Interviewer: The target is guanine nucleotide-binding protein G(s) subunit alpha-like, with this sequence: MRILHVSGFTEEEKKEKIESIKKNIRDAILTISDAMSTLVPPVPLENPENQWRVDYMQDVASSLNFDYPSEFYQHTEALWKDKGVQAAYERSNEYQLIDCAKYFLDRVSIIKQPDYTPTEQVIIQMCFN

The starting minibinder is: PSYQERTSAGIMEIVLHLARLIRRALRDGDREAAADSLRKLIRRIRKSPAYVRAYLRRRLAAQ

In silico complex, binder last:
Amino acid sequence: MRILHVSGFTEEEKKEKIESIKKNIRDAILTISDAMSTLVPPVPLENPENQWRVDYMQDVASSLNFDYPSEFYQHTEALWKDKGVQAAYERSNEYQLIDCAKYFLDRVSIIKQPDYTPTEQVIIQMCFN
Amino acid sequence: PSYQERTSAGIMEIVLHLARLIRRALRDGDREAAADSLRKLIRRIRKSPAYVRAYLRRRLAAQ
């Protein structure tokens, strides 16, 4: 792992890390949204109209050949604002969630941009998975 | 649009995305990904309420 050599990341290394960041976001939102129905007691959505976004995560974002279309980030942002999703996140001691989930979910608005380049601090956060 | 129409439109989007992923998987020769997306598509339609299935039938017939 090159994380301890943080001052020397190349543009190519930063781009490789972008793919890992996308995967972290996907895994986090999939895990949290799945937990909403599997936790006891389950956690309802604040806005029932967000149910189709949860369904999107279960069906589309979970696919083996998922390709991170722009809609993924729109759904992720909308779900992350839902207080039910936040409540499920707050109960993450009751299931398995990557440690960096909130860090990346809070930053989707930046990460989704086509010119996004991760900082060395962001790359360090990825190591705490 | 009504709650039922908005919900049906959301499920329609999911169906269209799954269809796109199936086509891409088949183009790439990725049989596992194609089968995975097809199972999810069938399951999504089968578990959907009758008003959603009616909406899907209308929209697909219009194409």
């Amino acid at each position: 792992m090159r994380i301890l050599h943080v001052s020397g990341f190349t543009e190519e290394e930063k781009k490789e890390k972008i793919e890992s960041i996308k995967k972290n976001i996907r895994d986090a939102i999939l895990t949290i949204s799945d937990a909403m129905s599997t936790l006891v007691p389950p956690v309802p959505l604040e806005n029932p109209e967000n149910q189709w976004r949860v369904d999107y995560m279960q069906d589309v974002a979970s696919s083996l050949n998922f390709d991170y279309p722009s809609e993924f980030y729109q759904h992720t942002e909308a779900l992350w604002k839902d207080k039910g999703v936040q409540a499920a996140y707050e109960r993450s001691n009751e299931y398995q969630l990557i440690d960096c989930a909130k860090y990346f979910l809070d930053r989707v608005s930046i990460i989704k941009q086509p010119d996004y380049t991760p900082t060395e601090q962001v790359i360090i956060q990825m190591c705490f998975n | 649009p009504s709650y039922q129409e908005r919900t049906s439109a959301g499920i329609m989007e999911i169906v269209l995305h799954l269809a796109r992923l199936i086509r891409r998987a088949l183009r790439d020769g990725d049989r596992e990904a194609a089968a995975d997306s097809l199972r999810k598509l069938i399951r999504r339609i089968r578990k959907s309420p009758a008003y959603v299935r009616a909406y899907l039938r209308r929209r697909l017939a219009a194409q």

Designer: Every structure and every verdict on binding here comes from computation rather than from experiment.

Interviewer: What happens with Leu21Met, in the binder's first helix?

Designer: Leu21 rests against the target's Asn65 and hydrogen-bonds to it through the backbone. The mutant ranks worse than the starting design. Methionine lies against the target's Ser63 and Asn65, but the hydrogen bond is gone, as is a salt bridge from binder Arg20 to target Asp67. A branched leucine may seat this target loop better than a longer, more flexible chain does.

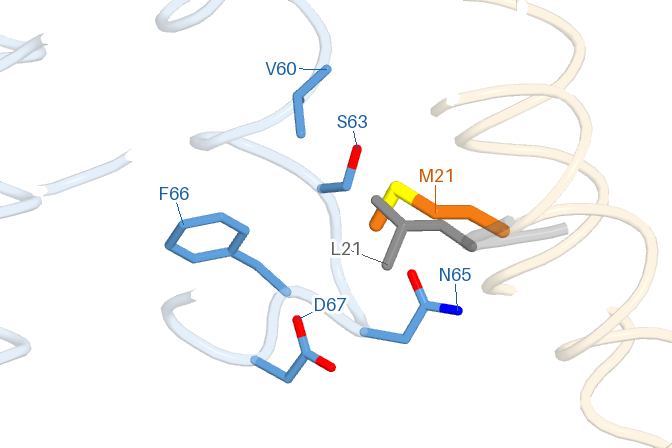
Leu21Met, with the old side chain in gray, the new one in orange, and target residues including Ser63, Asn65 and Asp67 in blue. These views use one predicted model apiece and draw its polar contacts as dashes; only those that persist from model to model count as bonds in the text.

Interviewer: What about Ala33Arg, in the second helix?

Designer: Ala33 also sits against the target's Asn65. This mutant is expected to be a much weaker binder than the starting design. It has no reliable placement on the target, so its contacts are unknown. Plausibly, a long, charged arginine cannot fit where a methyl group meets the loop.

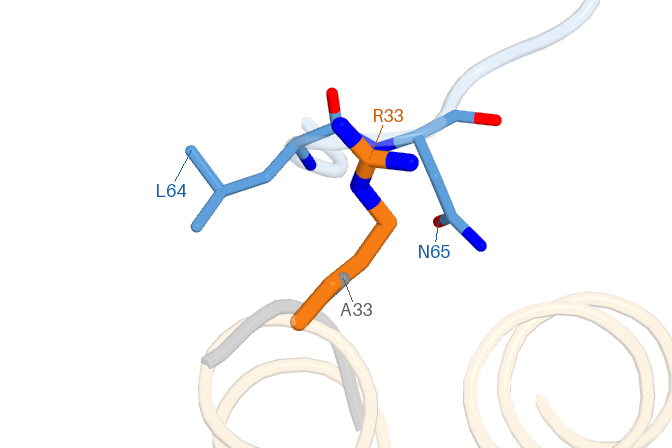
Ala33Arg, overlaid on the earlier design's pose, beside target Leu64 and Asn65.

Interviewer: And Thr7Val, early in the first helix?

Designer: Thr7 has no lasting contact with the target. Computed binding goes up, and this mutant becomes the working design. Valine makes no lasting contact either, and binder Ile14 stops touching target Val60, so the contacts don't explain the gain. Replacing a hydroxyl with a methyl might help the binder's own fold.

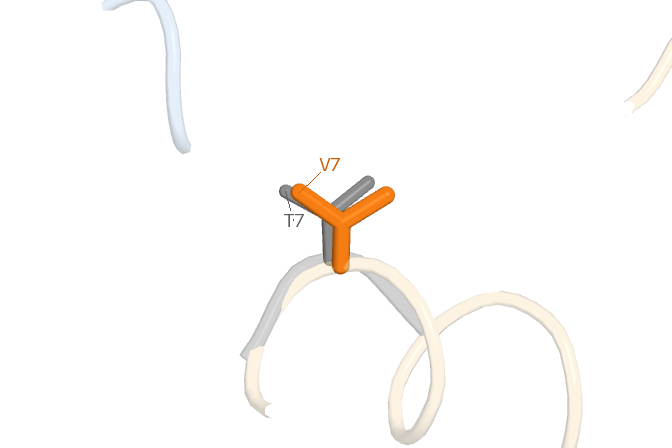
Thr7Val, with no target residue near enough to be drawn.

Interviewer: With Val7 in place, how does Leu21Met fare?

Designer: Leu21 still has its packing and backbone hydrogen bond with target Asn65. The mutant ranks far worse than the working design, and this time no dependable bound arrangement emerges. Methionine is unfavorable in both backgrounds, which suggests that being hydrophobic is not enough here and that shape matters.

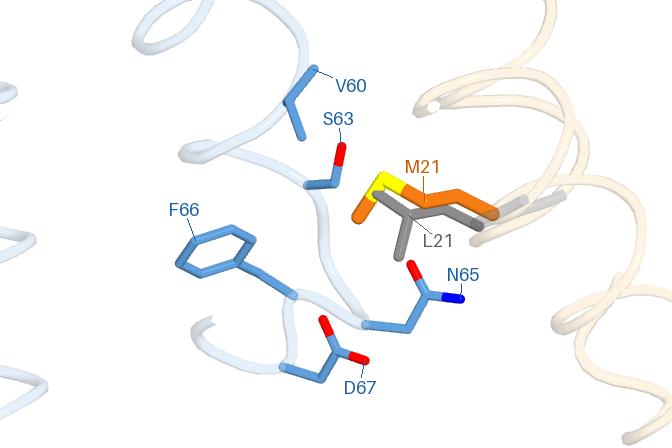
Leu21Met in the Val7 background, near target Val60, Ser63 and Asn65.

Interviewer: What does Glu13Trp do?

Designer: Glu13, in the first helix, lies against Trp52 on a target helix. The change is predicted to be very damaging. The new tryptophan only grazes Trp52, although binder Arg44 gains packing against target Asp59. Two aromatic rings can stack, but only if their geometry allows it, and here the extra bulk apparently finds no useful fit.

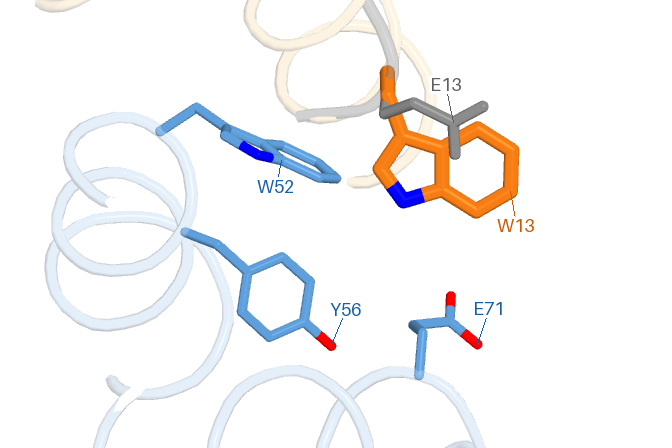
Glu13Trp with target Trp52, Tyr56 and Glu71.

Interviewer: How about a polar residue at position 21, with Leu21Asn?

Designer: That replaces the leucine that packs against and hydrogen-bonds to target Asn65. Computed binding goes down sharply. Asparagine forms a hydrogen bond to target Ser63, but both interactions with Asn65 disappear. It is branched and roughly leucine's size, so the likely lesson is that a new polar bond doesn't make up for leucine's nonpolar fit.

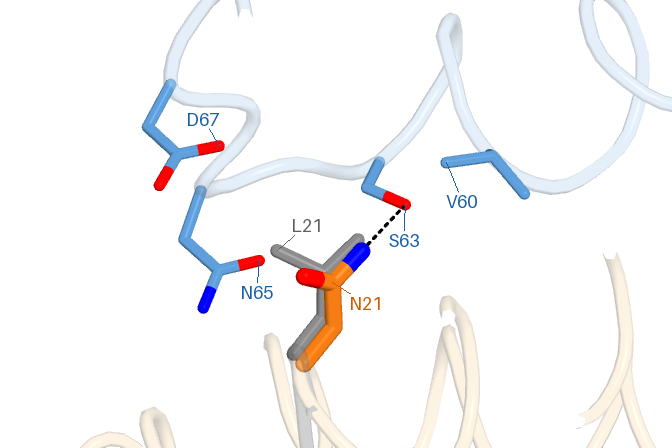
Leu21Asn with target Val60, Ser63, Asn65 and Asp67.

Interviewer: What comes of Ala33Gly?

Designer: It removes the methyl group that meets target Asn65. The mutant ranks far worse, and its position on the target is uncertain. Glycine offers no side chain for packing and tends to loosen helices, so either effect could contribute. Taken with arginine, it suggests that avoiding bulk is only part of what this position needs.

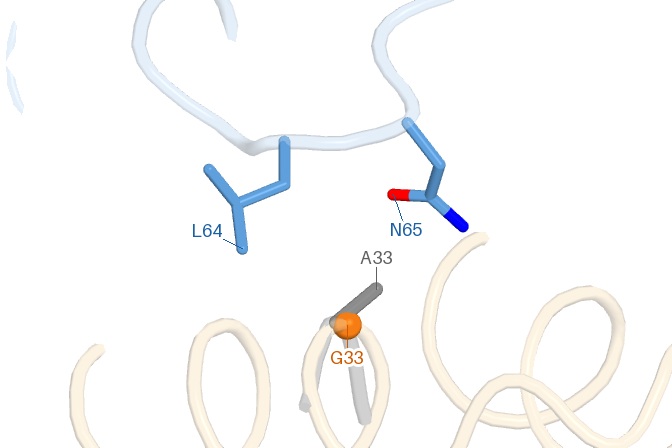
Ala33Gly beside target Leu64 and Asn65.

Interviewer: And Ile11Ser, back in the first helix?

Designer: Ile11 only brushes the target's Asp55. The mutant is expected to be a much weaker binder, with no trustworthy model of the complex. So faint a contact hardly explains that. Isoleucine may support the packing of the binder's own helices, which a small, polar serine would do poorly.

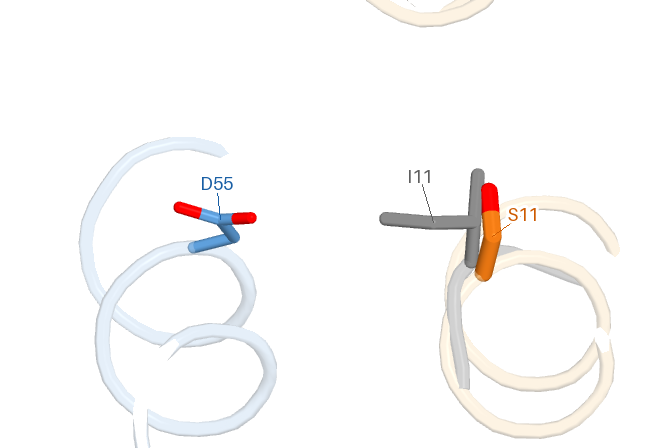
Ile11Ser with target Asp55.

Interviewer: What happens when Lys40Glu reverses a charge in the second helix?

Designer: Lys40 lies along target Asp59 and hydrogen-bonds to target Ser62. The change is predicted to be severely damaging, and the binder cannot be placed with confidence. Repulsion is a reasonable inference: the target's Asp55 and Asp59 form an acidic patch, which suits lysine's positive charge and would resist another carboxylate.

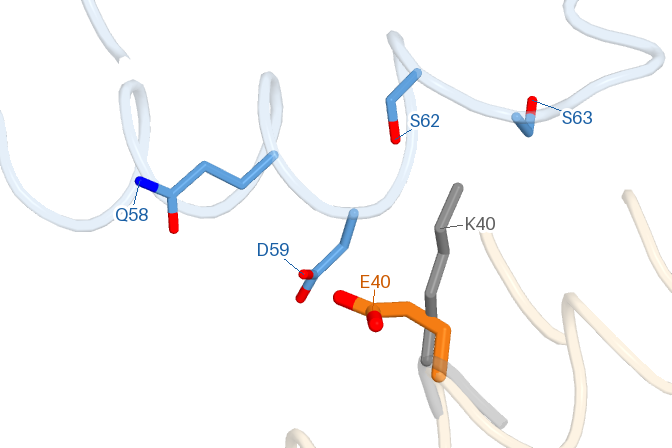
Lys40Glu, overlaid on the earlier design's pose, with target Gln58, Asp59, Ser62 and Ser63.

Interviewer: How does Ala33Ile do?

Designer: It puts a larger hydrophobic group where alanine touches target Asn65. Computed binding drops steeply, and no clear docking emerges. With arginine, glycine and isoleucine all unfavorable, the position seems to call for a small side chain that supports a helix. Isoleucine, branched right next to the backbone, may crowd the loop.

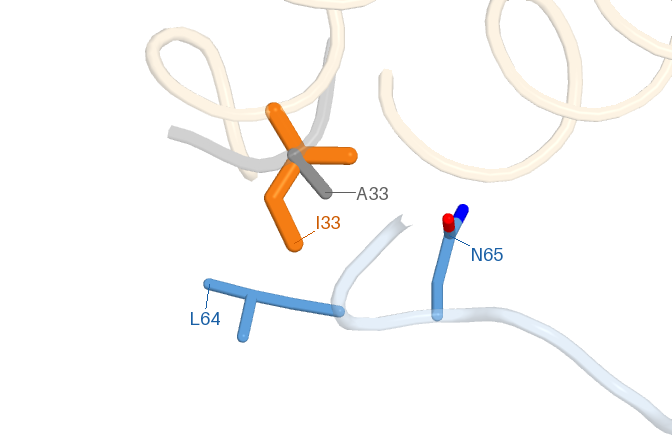
Ala33Ile beside target Leu64 and Asn65.

Interviewer: And Leu21Lys?

Designer: Again the starting point is leucine's packing and backbone hydrogen bond with target Asn65. The mutant ranks far worse and has no well-defined place on the target. Lysine might look attractive with the target's Asp59 and Asp67 nearby. But methionine, asparagine and lysine each give up leucine's branching, its nonpolar character or both, and the site probably wants that combination.

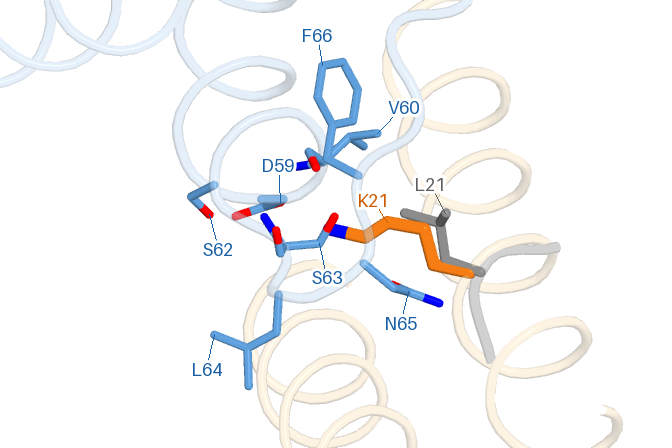
Leu21Lys, overlaid on the earlier design's pose, with target residues including Asp59, Val60, Ser63 and Asn65.

Interviewer: What about Leu60Ala, in the binder's third helix?

Designer: Leu60 makes no consistent contact with the target. The change is predicted to be advantageous, so the working design is now Thr7Val+Leu60Ala. Alanine has no consistent contact either. Elsewhere, binder Arg44 gains packing against target Asp59, binder His17 loses packing against target Tyr56 and Glu71, and binder Arg20 loses its salt bridge to target Asp67. These mixed shifts don't account for the gain, which may be indirect.

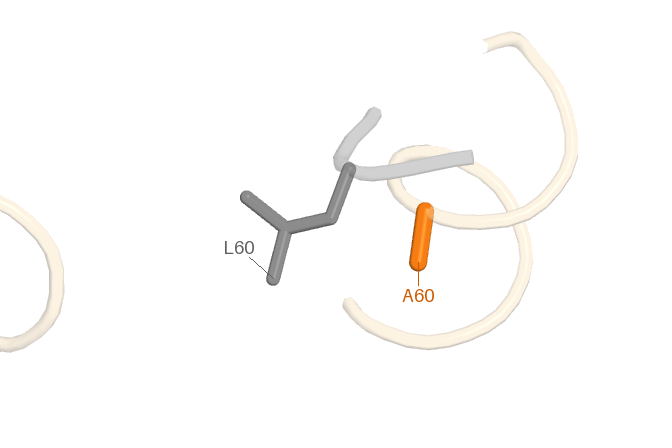
Leu60Ala, with no target residue close enough to appear.

Interviewer: How does Ala33Gly behave in this background?

Designer: Ala33 still rests against target Asn65. The mutant ranks worse than the working design, though the drop is less severe than before. Glycine keeps no stable contact with the target. The direction is the same in both backgrounds, which supports the idea that alanine's methyl is useful.

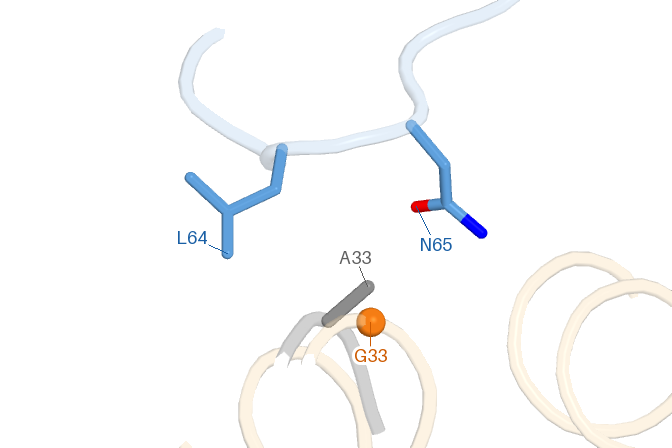
Ala33Gly in the Thr7Val+Leu60Ala background, with target Leu64 and Asn65.

Interviewer: What does Asp36Thr do, one helical turn further along?

Designer: Asp36 sits against Leu64 in the target's loop. The mutant is expected to be a far weaker binder, and its bound arrangement is unresolved. Threonine removes the charge and adds a branch close to the backbone. Either could disturb the helix or its fit to the loop, and this mutant cannot separate the two.

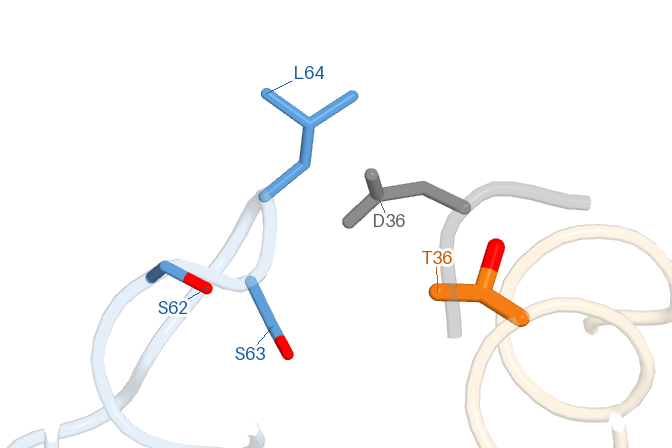
Asp36Thr with target Ser62, Ser63 and Leu64.

Interviewer: And His17Ser, in the first helix?

Designer: His17 touches target Val60 and hydrogen-bonds to target Glu71. Computed binding goes up, and the change joins the working design. Serine keeps the Val60 contact without the hydrogen bond. Binder Arg20 regains its salt bridge to target Asp67 and binder Leu21 gains packing against target Asn65, while binder Arg44 loses packing against target Asp59. A smaller side chain may let the helix settle better against the loop.

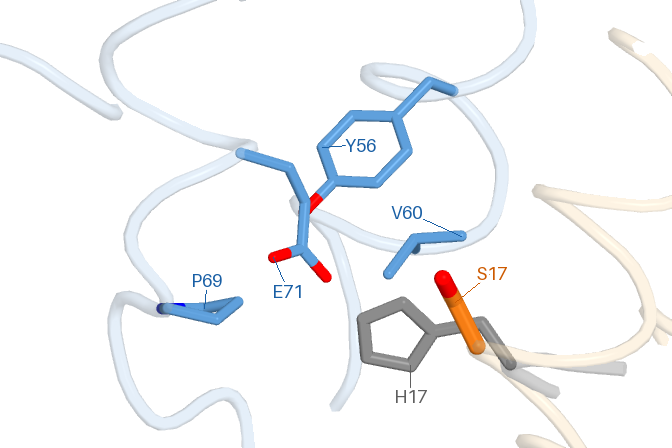
His17Ser with target Tyr56, Val60, Pro69 and Glu71.

Interviewer: What happens with Ile14Met?

Designer: Ile14, in the first helix, nestles against Asp55, Tyr56 and Asp59 on a target helix. The mutant ranks far worse. Methionine keeps the first two contacts but trades Asp59 for the target's Val60, and binder Leu21 picks up target Phe66. That exchange alone doesn't explain so large a drop. Isoleucine's compact, stiffer shape may simply match this surface better.

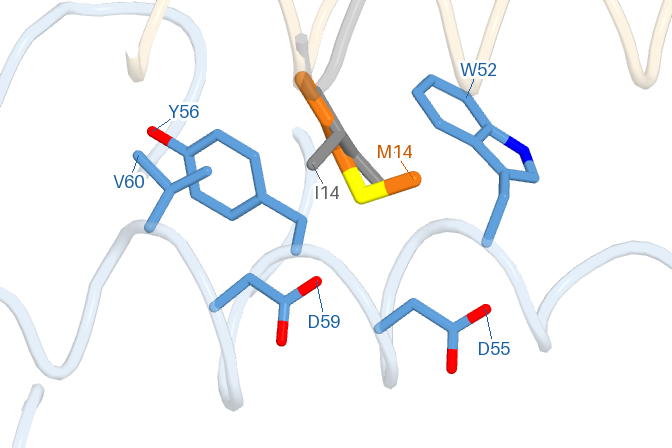
Ile14Met with target Trp52, Asp55, Tyr56, Asp59 and Val60.

Interviewer: How about the charge reversal Glu13Lys?

Designer: In the working design, Glu13 only skims target Trp52. The change is predicted to be tolerated, ranking about the same, and is not carried forward. Lysine lies against Trp52, and binder Ser17 gains a hydrogen bond to target Glu71, with no net benefit. Given the tryptophan result, this position seems to accept a flexible chain of either charge more readily than a bulky ring.

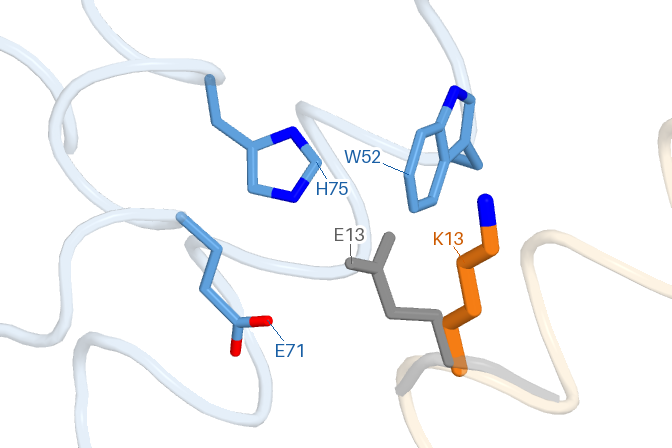
Glu13Lys with target Trp52, Glu71 and His75.

Interviewer: Which design comes out best overall?

Designer: Thr7Val+His17Ser+Leu60Ala. It ranks far better than the starting design, and its interface is predicted with confidence. Its sequence is: PSYQERVSAGIMEIVLSLARLIRRALRDGDREAAADSLRKLIRRIRKSPAYVRAYLRRRAAAQ

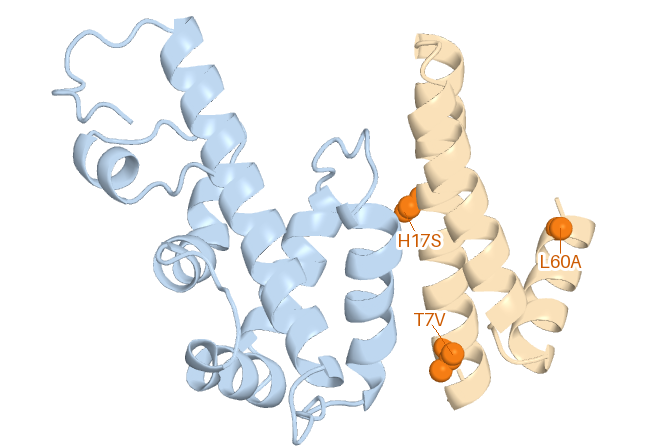
The whole final complex, with the target in pale blue, the binder in pale orange, and the Thr7Val, His17Ser and Leu60Ala side chains as orange spheres.

Interviewer: So what does this target want from a binder?

Designer: The predictions favor positive side chains facing the target's acidic residues. The binder's Arg6 pairs with target Glu49, and its Arg20 and Arg24 with target Asp67. Its Lys40, Arg43 and Arg44 cover the target's Asp55 and Asp59 patch. Only Lys40 is probed by a change, so the case for the arginines rests on modelled contacts.

Between those charges, the predictions favor a close fit. The binder's Ile14 and Leu18 supply branched, nonpolar surfaces against the target helix from Asp55 to Val60, with a small serine preferred over histidine at binder position 17. The target's loop at Leu64 and Asn65 is met by the binder's Leu21, Glu32, Ala33 and Asp36, and leucine at 21 and alanine at 33 outrank every alternative tried. Outside the main contacts, the binder does best with Val7, Ile11 and Ala60, possibly through effects on its own fold.

What the predictions disfavor in the binder is a negative charge at 40, methionine at 14 or 21, polar replacements at 11 or 21, tryptophan at 13, threonine at 36, and either added bulk or glycine at 33.